Engineer: This site mixes exposed aromatic rings with acidic and basic side chains, so a binder has to cover greasy surface without stranding a charge. The target is a nuclear transport factor 2 family protein from Sphingomonas, and the starting design is a helical minibinder of 64 residues.

Target sequence: MIEQDSHEAVVRAQYEAFRDRRRDDSEALLAADFTFTSPYDDAIDRDTFFERCWPGGDHFVDFAIERVTVDADGAFVTYFVTTDSGAQFRNTEYLTVRDGQIHGVDVYFGASYKDGKFVAKEPF

Starting binder: LTEDQRERLRRVARFMKKKGMTAEEFLEYVRETANGPYMWAVYDLLKEALKEHPDEWEEVKREV

This is the structural model for those sequences.
Amino acid sequence: MIEQDSHEAVVRAQYEAFRDRRRDDSEALLAADFTFTSPYDDAIDRDTFFERCWPGGDHFVDFAIERVTVDADGAFVTYFVTTDSGAQFRNTEYLTVRDGQIHGVDVYFGASYKDGKFVAKEPF
Amino acid sequence: LTEDQRERLRRVARFMKKKGMTAEEFLEYVRETANGPYMWAVYDLLKEALKEHPDEWEEVKREV
């Protein structure tokens, strides 16, 4: 469907902007009512996302989208990251897309890895 | 430090107290286990607090 094709394009653009540290592009893609939800953040707004979360992306040295699966309301994305410490992780996120903008992100944490081995962690 | 930054540091301090970690041990823990930008932003925030705002960090630790 045409909406599903635009959903994939919008979500890929957001991850590219995040990867490339292009804040203005990312901010334009996030709707005014944007919320971000993760194990650490309960529906934080767009400004809070850029204050609290965006800076941490400076530590990602490799970022690979592994899968994008679109549906009527948005897309699931699975990605794999290598950080500047050599630690690695894989997450899945669901992004709600309407009218060419992202209205929500729900983050589902995957496991962390180091040297190809599972790293257990306790949340803080 | 903003109030949001202080609240994030309180979460760090509570975790460190629970686990018996020093700040240096916590920083290494994040380097080994972080799976998102929030945890890395907290890493940078704690490093900044230790270097540039040590009195505020000590106050945060006393609050938890």

Analyst: Every structure and binding outcome here comes from computed models of the complex, not from measurement. Each round mutates the current lead, the best binder so far.

Engineer: In helix 1, binder Phe15 rests on target Glu122, Pro123 and Phe124. What does Phe15→Tyr do?

Analyst: Predicted binding is about the same, so the starting design stays. Tyrosine keeps target Glu122 and Phe124 but loses Pro123, and its hydroxyl appears to add little.

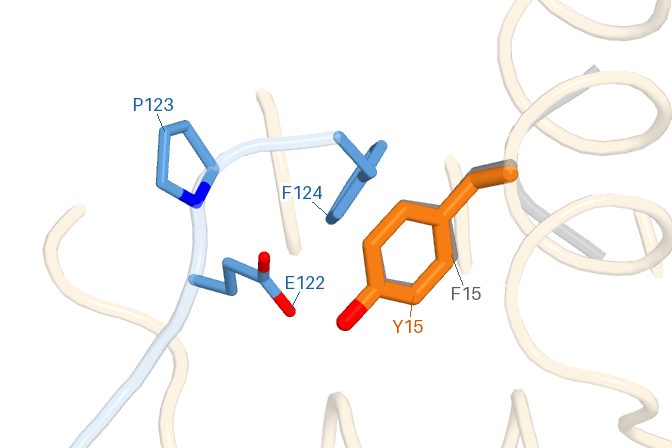
Phe15→Tyr, with the old side chain gray, the new one orange, and target Glu122, Pro123 and Phe124 blue. These views use one predicted model apiece and draw its polar contacts as dashes; the discussion ignores those that don't recur across predictions.

Engineer: Binder Pro37, in helix 3, touches target Phe18, Cys53, Gly56 and Phe60. How does Pro37→Ala fare?

Analyst: It is predicted to strengthen binding and becomes the current lead. Alanine keeps only target Gly56 and Phe60, while binder Tyr38 gains contact with target Asp41. Removing the rigid ring may let the helix settle more comfortably.

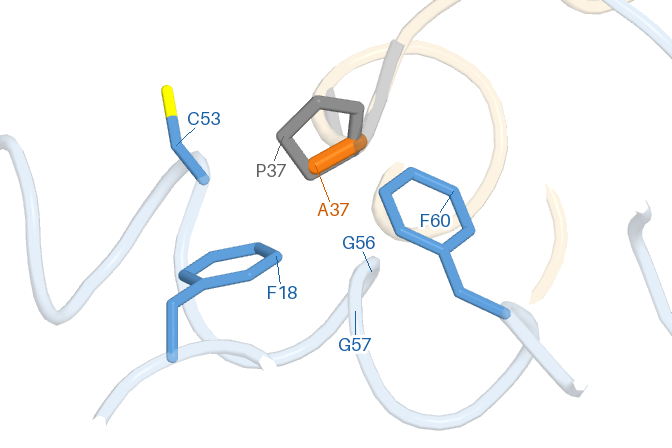
Pro37→Ala beside target Phe18, Cys53, Gly56 and Phe60.

Engineer: In the binder's loop, Asn35 lies against target Phe89 and Phe109 and hydrogen-bonds to Asn91, Gly110 and Lys121. What about Asn35→Met?

Analyst: Modelled binding is essentially unchanged, and Asn35 stays. Methionine spreads across more of the target but gives up the hydrogen bonds to Gly110 and Lys121, so the effects may cancel.

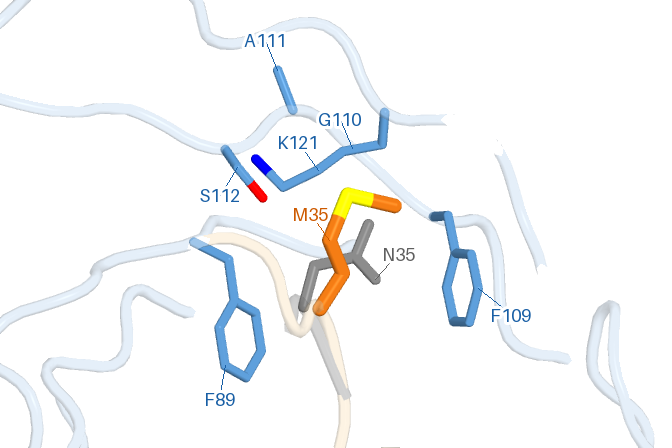
Asn35→Met among target Phe89, Phe109, Ser112 and Lys121.

Engineer: Take Arg31→Glu + Asn35→Asp, which changes that same asparagine along with a helix 2 arginine that contacts target Ser85.

Analyst: The pair is predicted to bind far better, and both mutations carry forward. Glu31 keeps the arginine's backbone hydrogen bond to target Ser85. Asp35 forms a salt bridge with target Lys121 and a hydrogen bond with Tyr40. That charge pairing is a plausible cause, though this round cannot divide the credit.

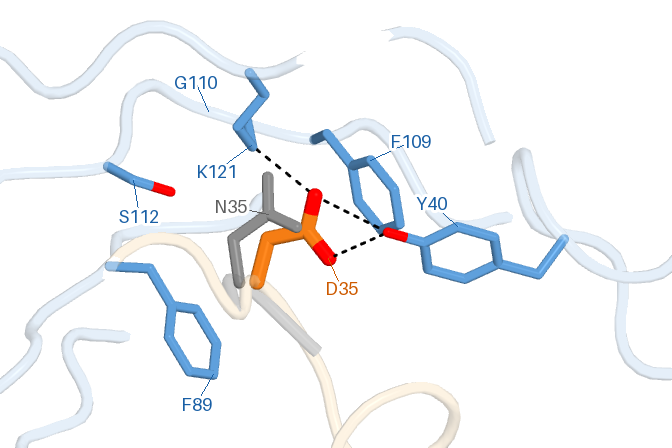
Asn35→Asp near target Tyr40, Phe109 and Lys121.

Engineer: And Phe15→Met + Ala34→Leu? Binder Phe15 covers the target's last three residues, while Ala34, in the loop, only grazes target Phe89.

Analyst: Together they are predicted to weaken binding greatly. Met15 reaches only target Phe124, and Leu34 merely brushes Tyr40. Lost ring packing, a crowded loop or both could be responsible.

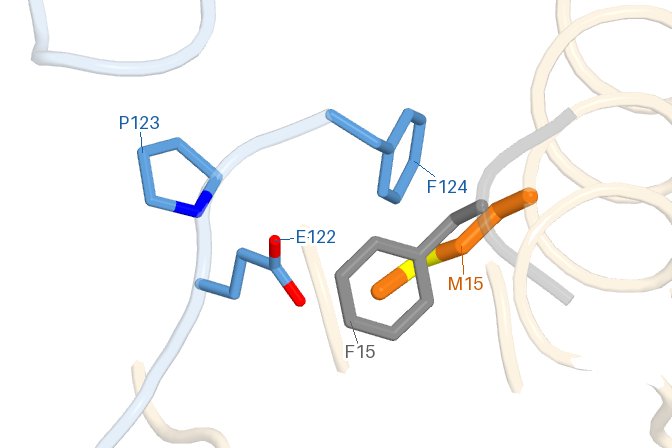
Phe15→Met beside target Glu122, Pro123 and Phe124.

Engineer: In helix 3, binder Tyr38 nestles among target Tyr40, Asp41, Arg52 and Cys53, and binder Met39 meets target Tyr40 and Phe124. What follows from Tyr38→Phe + Met39→Glu?

Analyst: That design is predicted to bind worse. Phe38 loses target Asp41. Glu39 bonds to target Tyr40 and Lys121, but binder Asp35 loses its own hydrogen bond to Tyr40. The two carboxylates may compete, though the missing hydroxyl could also matter.

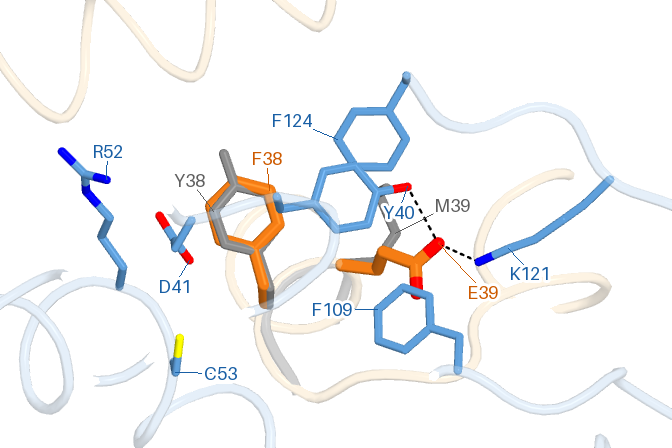
Tyr38→Phe + Met39→Glu with target Tyr40, Asp41, Arg52 and Lys121.

Engineer: What about Tyr38→Asp alone, in that same cluster?

Analyst: Predicted binding weakens sharply. Aspartate hydrogen-bonds to target Ser38, but loses Arg52 and sits close to Asp41. Charge repulsion probably compounds the loss of the ring.

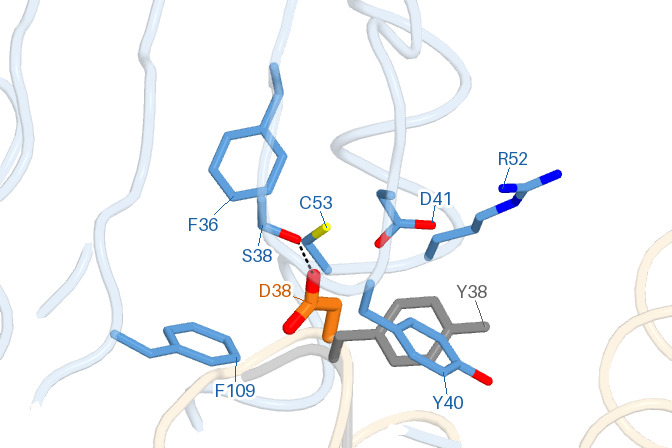
Tyr38→Asp near target Ser38, Tyr40, Asp41 and Arg52.

Engineer: And the uncharged Tyr38→Ser?

Analyst: It too is predicted to bind far worse. Serine hydrogen-bonds to target Asp41 and touches Cys53, but no longer reaches Tyr40 or Arg52. A hydroxyl apparently cannot replace the ring's broad packing.

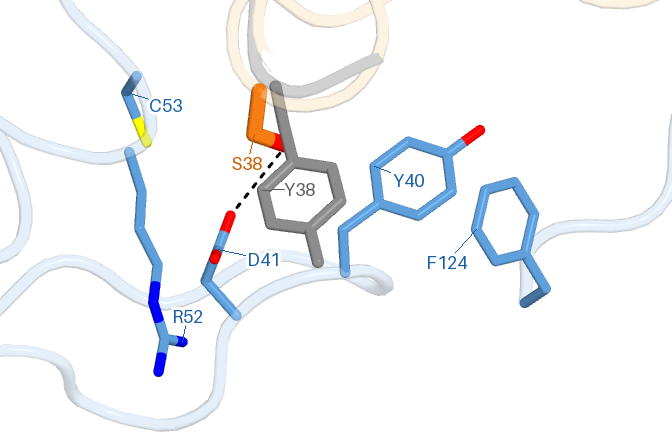
Tyr38→Ser among target Tyr40, Asp41, Arg52 and Cys53.

Engineer: Back where the binder covers target Glu122 through Phe124, what does Phe15→Trp give?

Analyst: Much the same predicted binding, so Phe15 stays. Tryptophan keeps those contacts and adds a hydrogen bond to the backbone of target Pro123. Taken with tyrosine, this suggests that any of the three aromatic side chains serves.

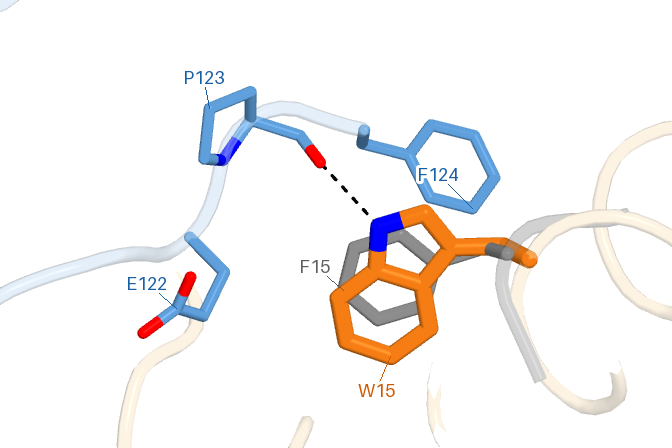
Phe15→Trp against target Glu122, Pro123 and Phe124.

Engineer: Binder Arg11, in helix 1, hydrogen-bonds to the backbones of target Tyr40 and Phe124, and binder Glu31 sits against target Ser85. How about Arg11→Val + Glu31→Thr?

Analyst: The combination is predicted to weaken binding. Val11 still touches target Phe124 but cannot make those hydrogen bonds, while Thr31 keeps the Ser85 contacts. The visible loss is at position 11, yet either mutation could contribute.

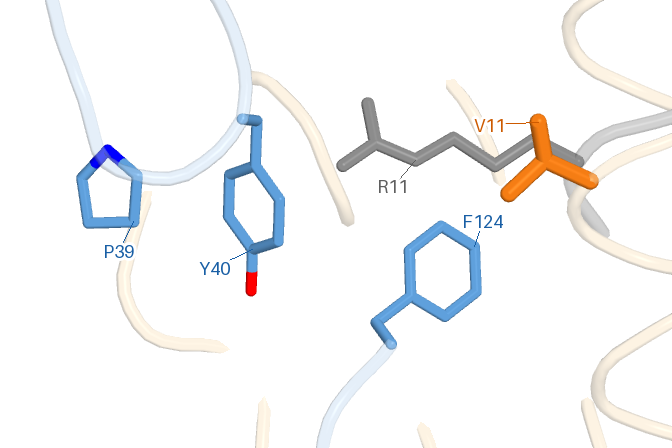
Arg11→Val near target Pro39, Tyr40 and Phe124.

Engineer: Also in helix 1, binder Arg8 pairs with target Glu51 but lies against the like-charged Arg52. What happens with Arg8→Glu?

Analyst: It is predicted to bind worse. Glu8 forms a salt bridge with target Arg52, but the Glu51 pairing goes, and binder Asp4 loses its own bridge to Arg52. The reversal seems to take a neighbor's partner while abandoning its own.

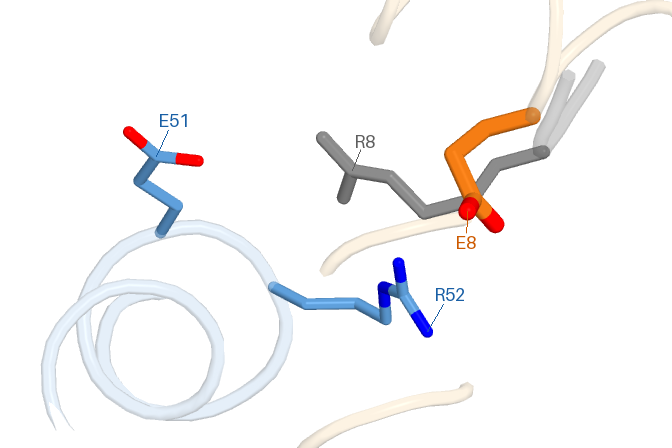
Arg8→Glu facing target Glu51 and Arg52.

Engineer: Binder Ala34 makes only glancing contact with target Phe89. What does Ala34→Phe do?

Analyst: Binding is predicted to weaken. Despite its size, the ring only skims target Tyr40 and Phe89. The contacts offer no clear explanation, though the loop may tolerate bulk poorly.

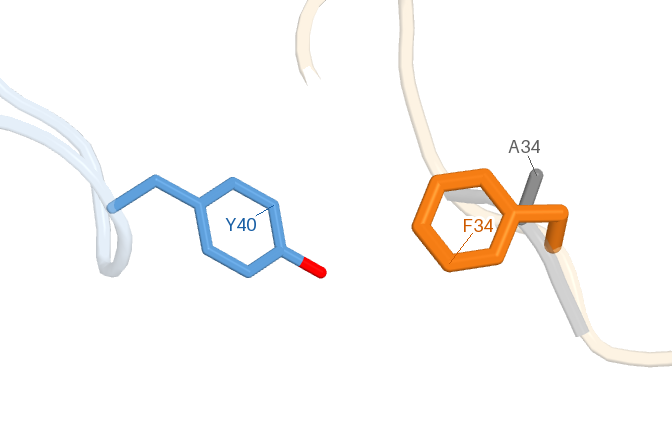
Ala34→Phe beside target Tyr40.

Engineer: And Ala34→Gly at the same spot?

Analyst: This is predicted to bind better and becomes the current lead. Glycine only brushes target Ala87, Phe89 and Ser112, and binder Asp35 loses contact with target Asn91 and Phe109, so added packing does not explain it. Glycine may permit a loop conformation that larger residues strain.

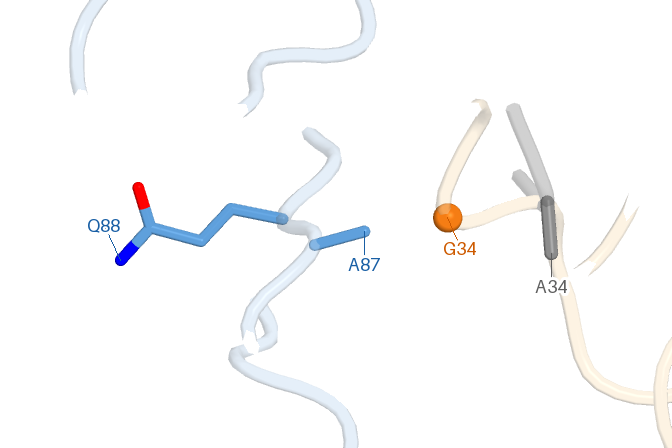
Ala34→Gly near target Ala87 and Gln88.

Engineer: Binder Asp35 now holds target Tyr40 by a hydrogen bond and Lys121 by a salt bridge. What about Asp35→Ile?

Analyst: It is predicted to weaken binding. Isoleucine lies against target Phe89, Phe109, Ser112 and Lys121 but makes neither polar link. With position 35 changed alone, this suggests that the carboxylate is worth more than the hydrophobic contact.

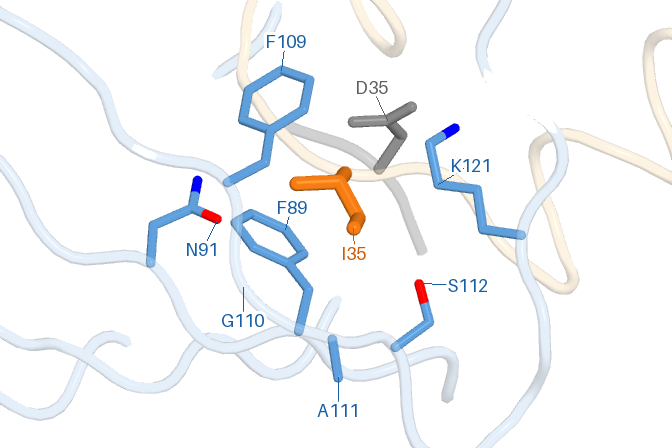
Asp35→Ile among target Phe89, Phe109, Ser112 and Lys121.

Engineer: Binder Met39 touches the rings of target Tyr40 and Phe124. How does Met39→Tyr compare?

Analyst: It is predicted to bind much worse. Tyrosine adds hydrogen bonds to target Tyr40 and the Glu122 backbone, but binder Arg11 stops packing against both rings, and binder Arg8 loses target Glu51. A rigid ring may displace neighbors that flexible methionine accommodates.

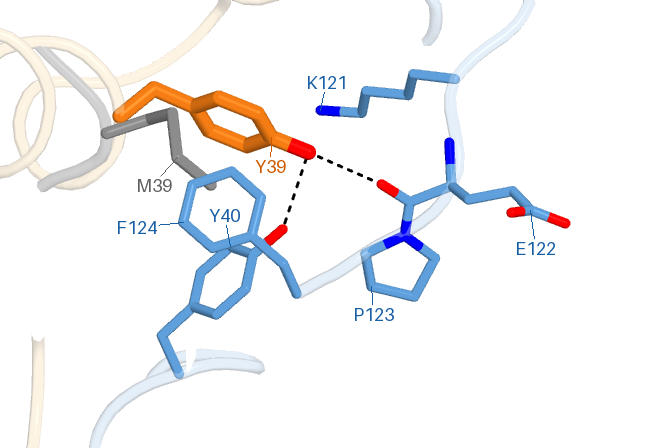
Met39→Tyr with target Tyr40, Glu122 and Phe124.

Engineer: In helix 2, binder Glu31 contacts target Ser85, and binder Glu32 pairs with target Lys114. What comes of Glu31→Trp + Glu32→Tyr?

Analyst: Predicted binding is far weaker. Trp31 retains the Ser85 contacts, while Tyr32 touches target Lys114 without a salt bridge. Losing that bridge may hurt, but so may losing the acid at position 31.

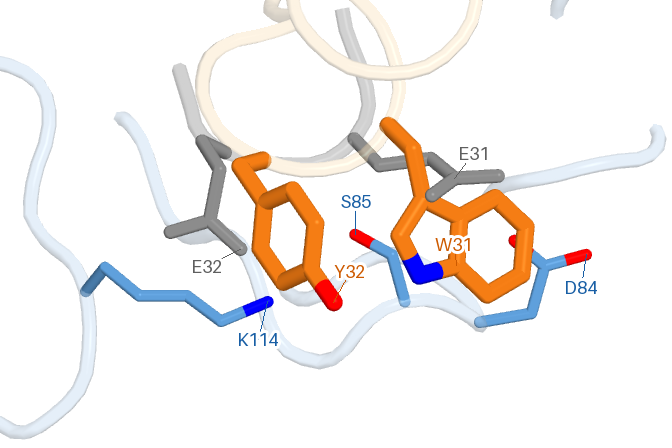
Glu31→Trp + Glu32→Tyr near target Asp84, Ser85 and Lys114.

Engineer: Binder Tyr38 now reaches target Phe124 as well as its earlier partners, and binder Ala41, a turn along helix 3, lightly meets target Arg52, Pro55 and Gly56. What about Tyr38→Trp + Ala41→Leu?

Analyst: The pair is predicted to bind far worse. Trp38 hydrogen-bonds to target Asp41 but loses Cys53, Leu41 rests on target Pro55, and binder Arg8 loses its bridge to target Glu51. Extra bulk at either position may disturb the helix's fit.

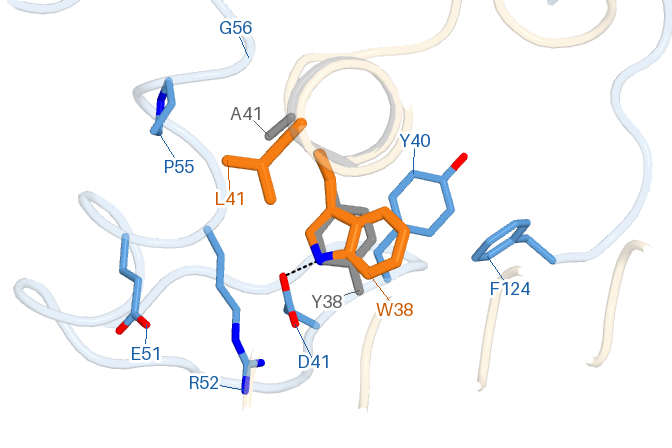
Tyr38→Trp + Ala41→Leu among target Tyr40, Asp41, Arg52 and Pro55.

Engineer: What does Glu31→Leu do by itself, next to target Ser85?

Analyst: It is predicted to weaken binding greatly, and the binder cannot be placed reliably, so there are no new contacts to interpret. Glutamate's hydrogen bond uses its backbone, which leucine shares, leaving the cause unclear.

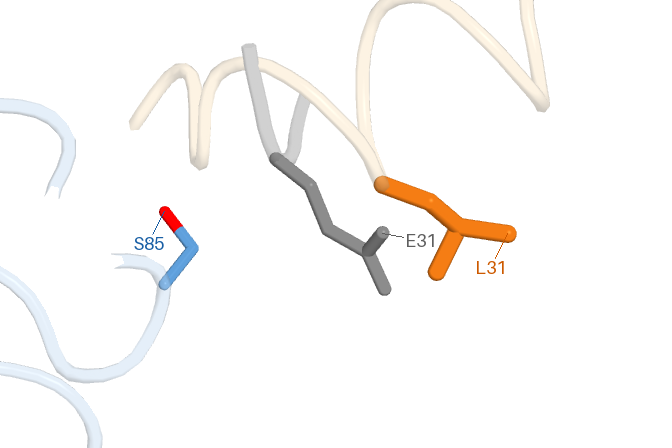
Glu31→Leu, overlaid on the earlier design's pose, beside target Ser85.

Engineer: Consider Asp35→Asn + Met39→Ala. Both original residues touch target Tyr40, with the aspartate also pairing with Lys121 and the methionine meeting Phe124.

Analyst: This design is predicted to bind worse. Asn35 hydrogen-bonds to target Asn91 and Gly110 but lacks the salt bridge, while Ala39 touches both target rings with a smaller side chain. Either change could account for the drop.

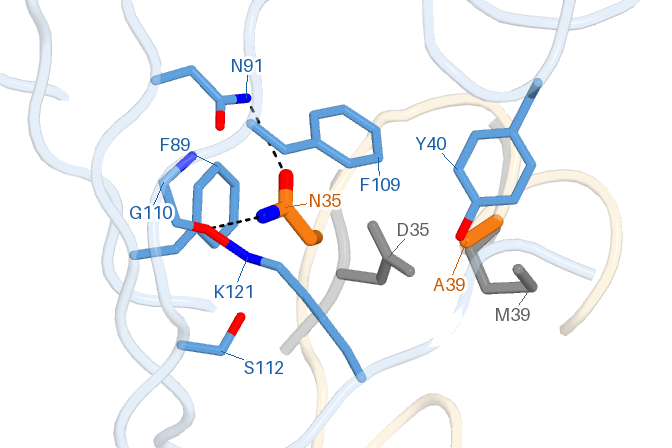
Asp35→Asn + Met39→Ala with target Tyr40, Asn91, Lys121 and Phe124.

Engineer: Which design comes out best overall?

Analyst: The one carrying Arg31→Glu + Ala34→Gly + Asn35→Asp + Pro37→Ala. It is predicted to bind far better than the start, with a confidently modelled interface.

Final binder: LTEDQRERLRRVARFMKKKGMTAEEFLEYVEETGDGAYMWAVYDLLKEALKEHPDEWEEVKREV

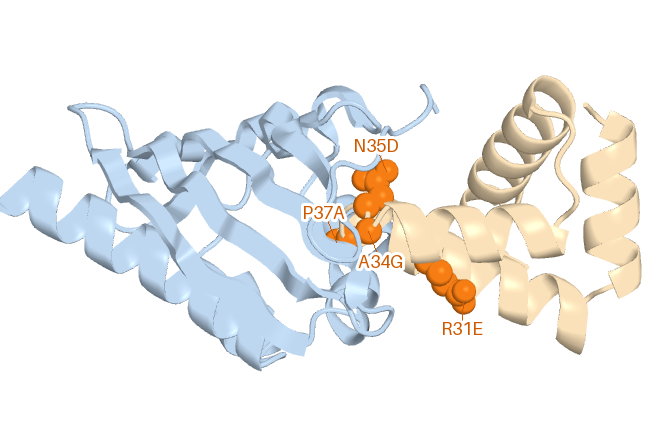
The final complex, with the target pale blue, the binder pale orange and the side chains that differ from the start as orange spheres.

Engineer: So what does this target want from a binder?

Analyst: The predictions favor a compact loop and helix start: glycine at binder position 34, alanine over proline at 37, and aspartate at 35 to engage target Lys121 and Tyr40. In helix 3, they favor tyrosine at 38 against target Tyr40, Asp41, Arg52 and Cys53, and flexible methionine at 39 against Tyr40 and Phe124. Binder Trp40, Tyr43 and Asp44 gather around target His59, but their preferences are untested.

In helix 1, the favored pattern is arginine at 8 for target Glu51, an aromatic ring at 15 over the target's tail, and probably arginine at 11 for backbone hydrogen bonds. In helix 2, it is glutamate at 31, for reasons the contacts leave open, and probably at 32 for target Lys114.

The predictions disfavor bulk at binder position 34, small or acidic residues at 38, tyrosine at 39, leucine at 31 and an acid at 8. Several variants gain hydrogen bonds yet are predicted to bind worse, so weigh each new contact against the packing and charge pairs it displaces.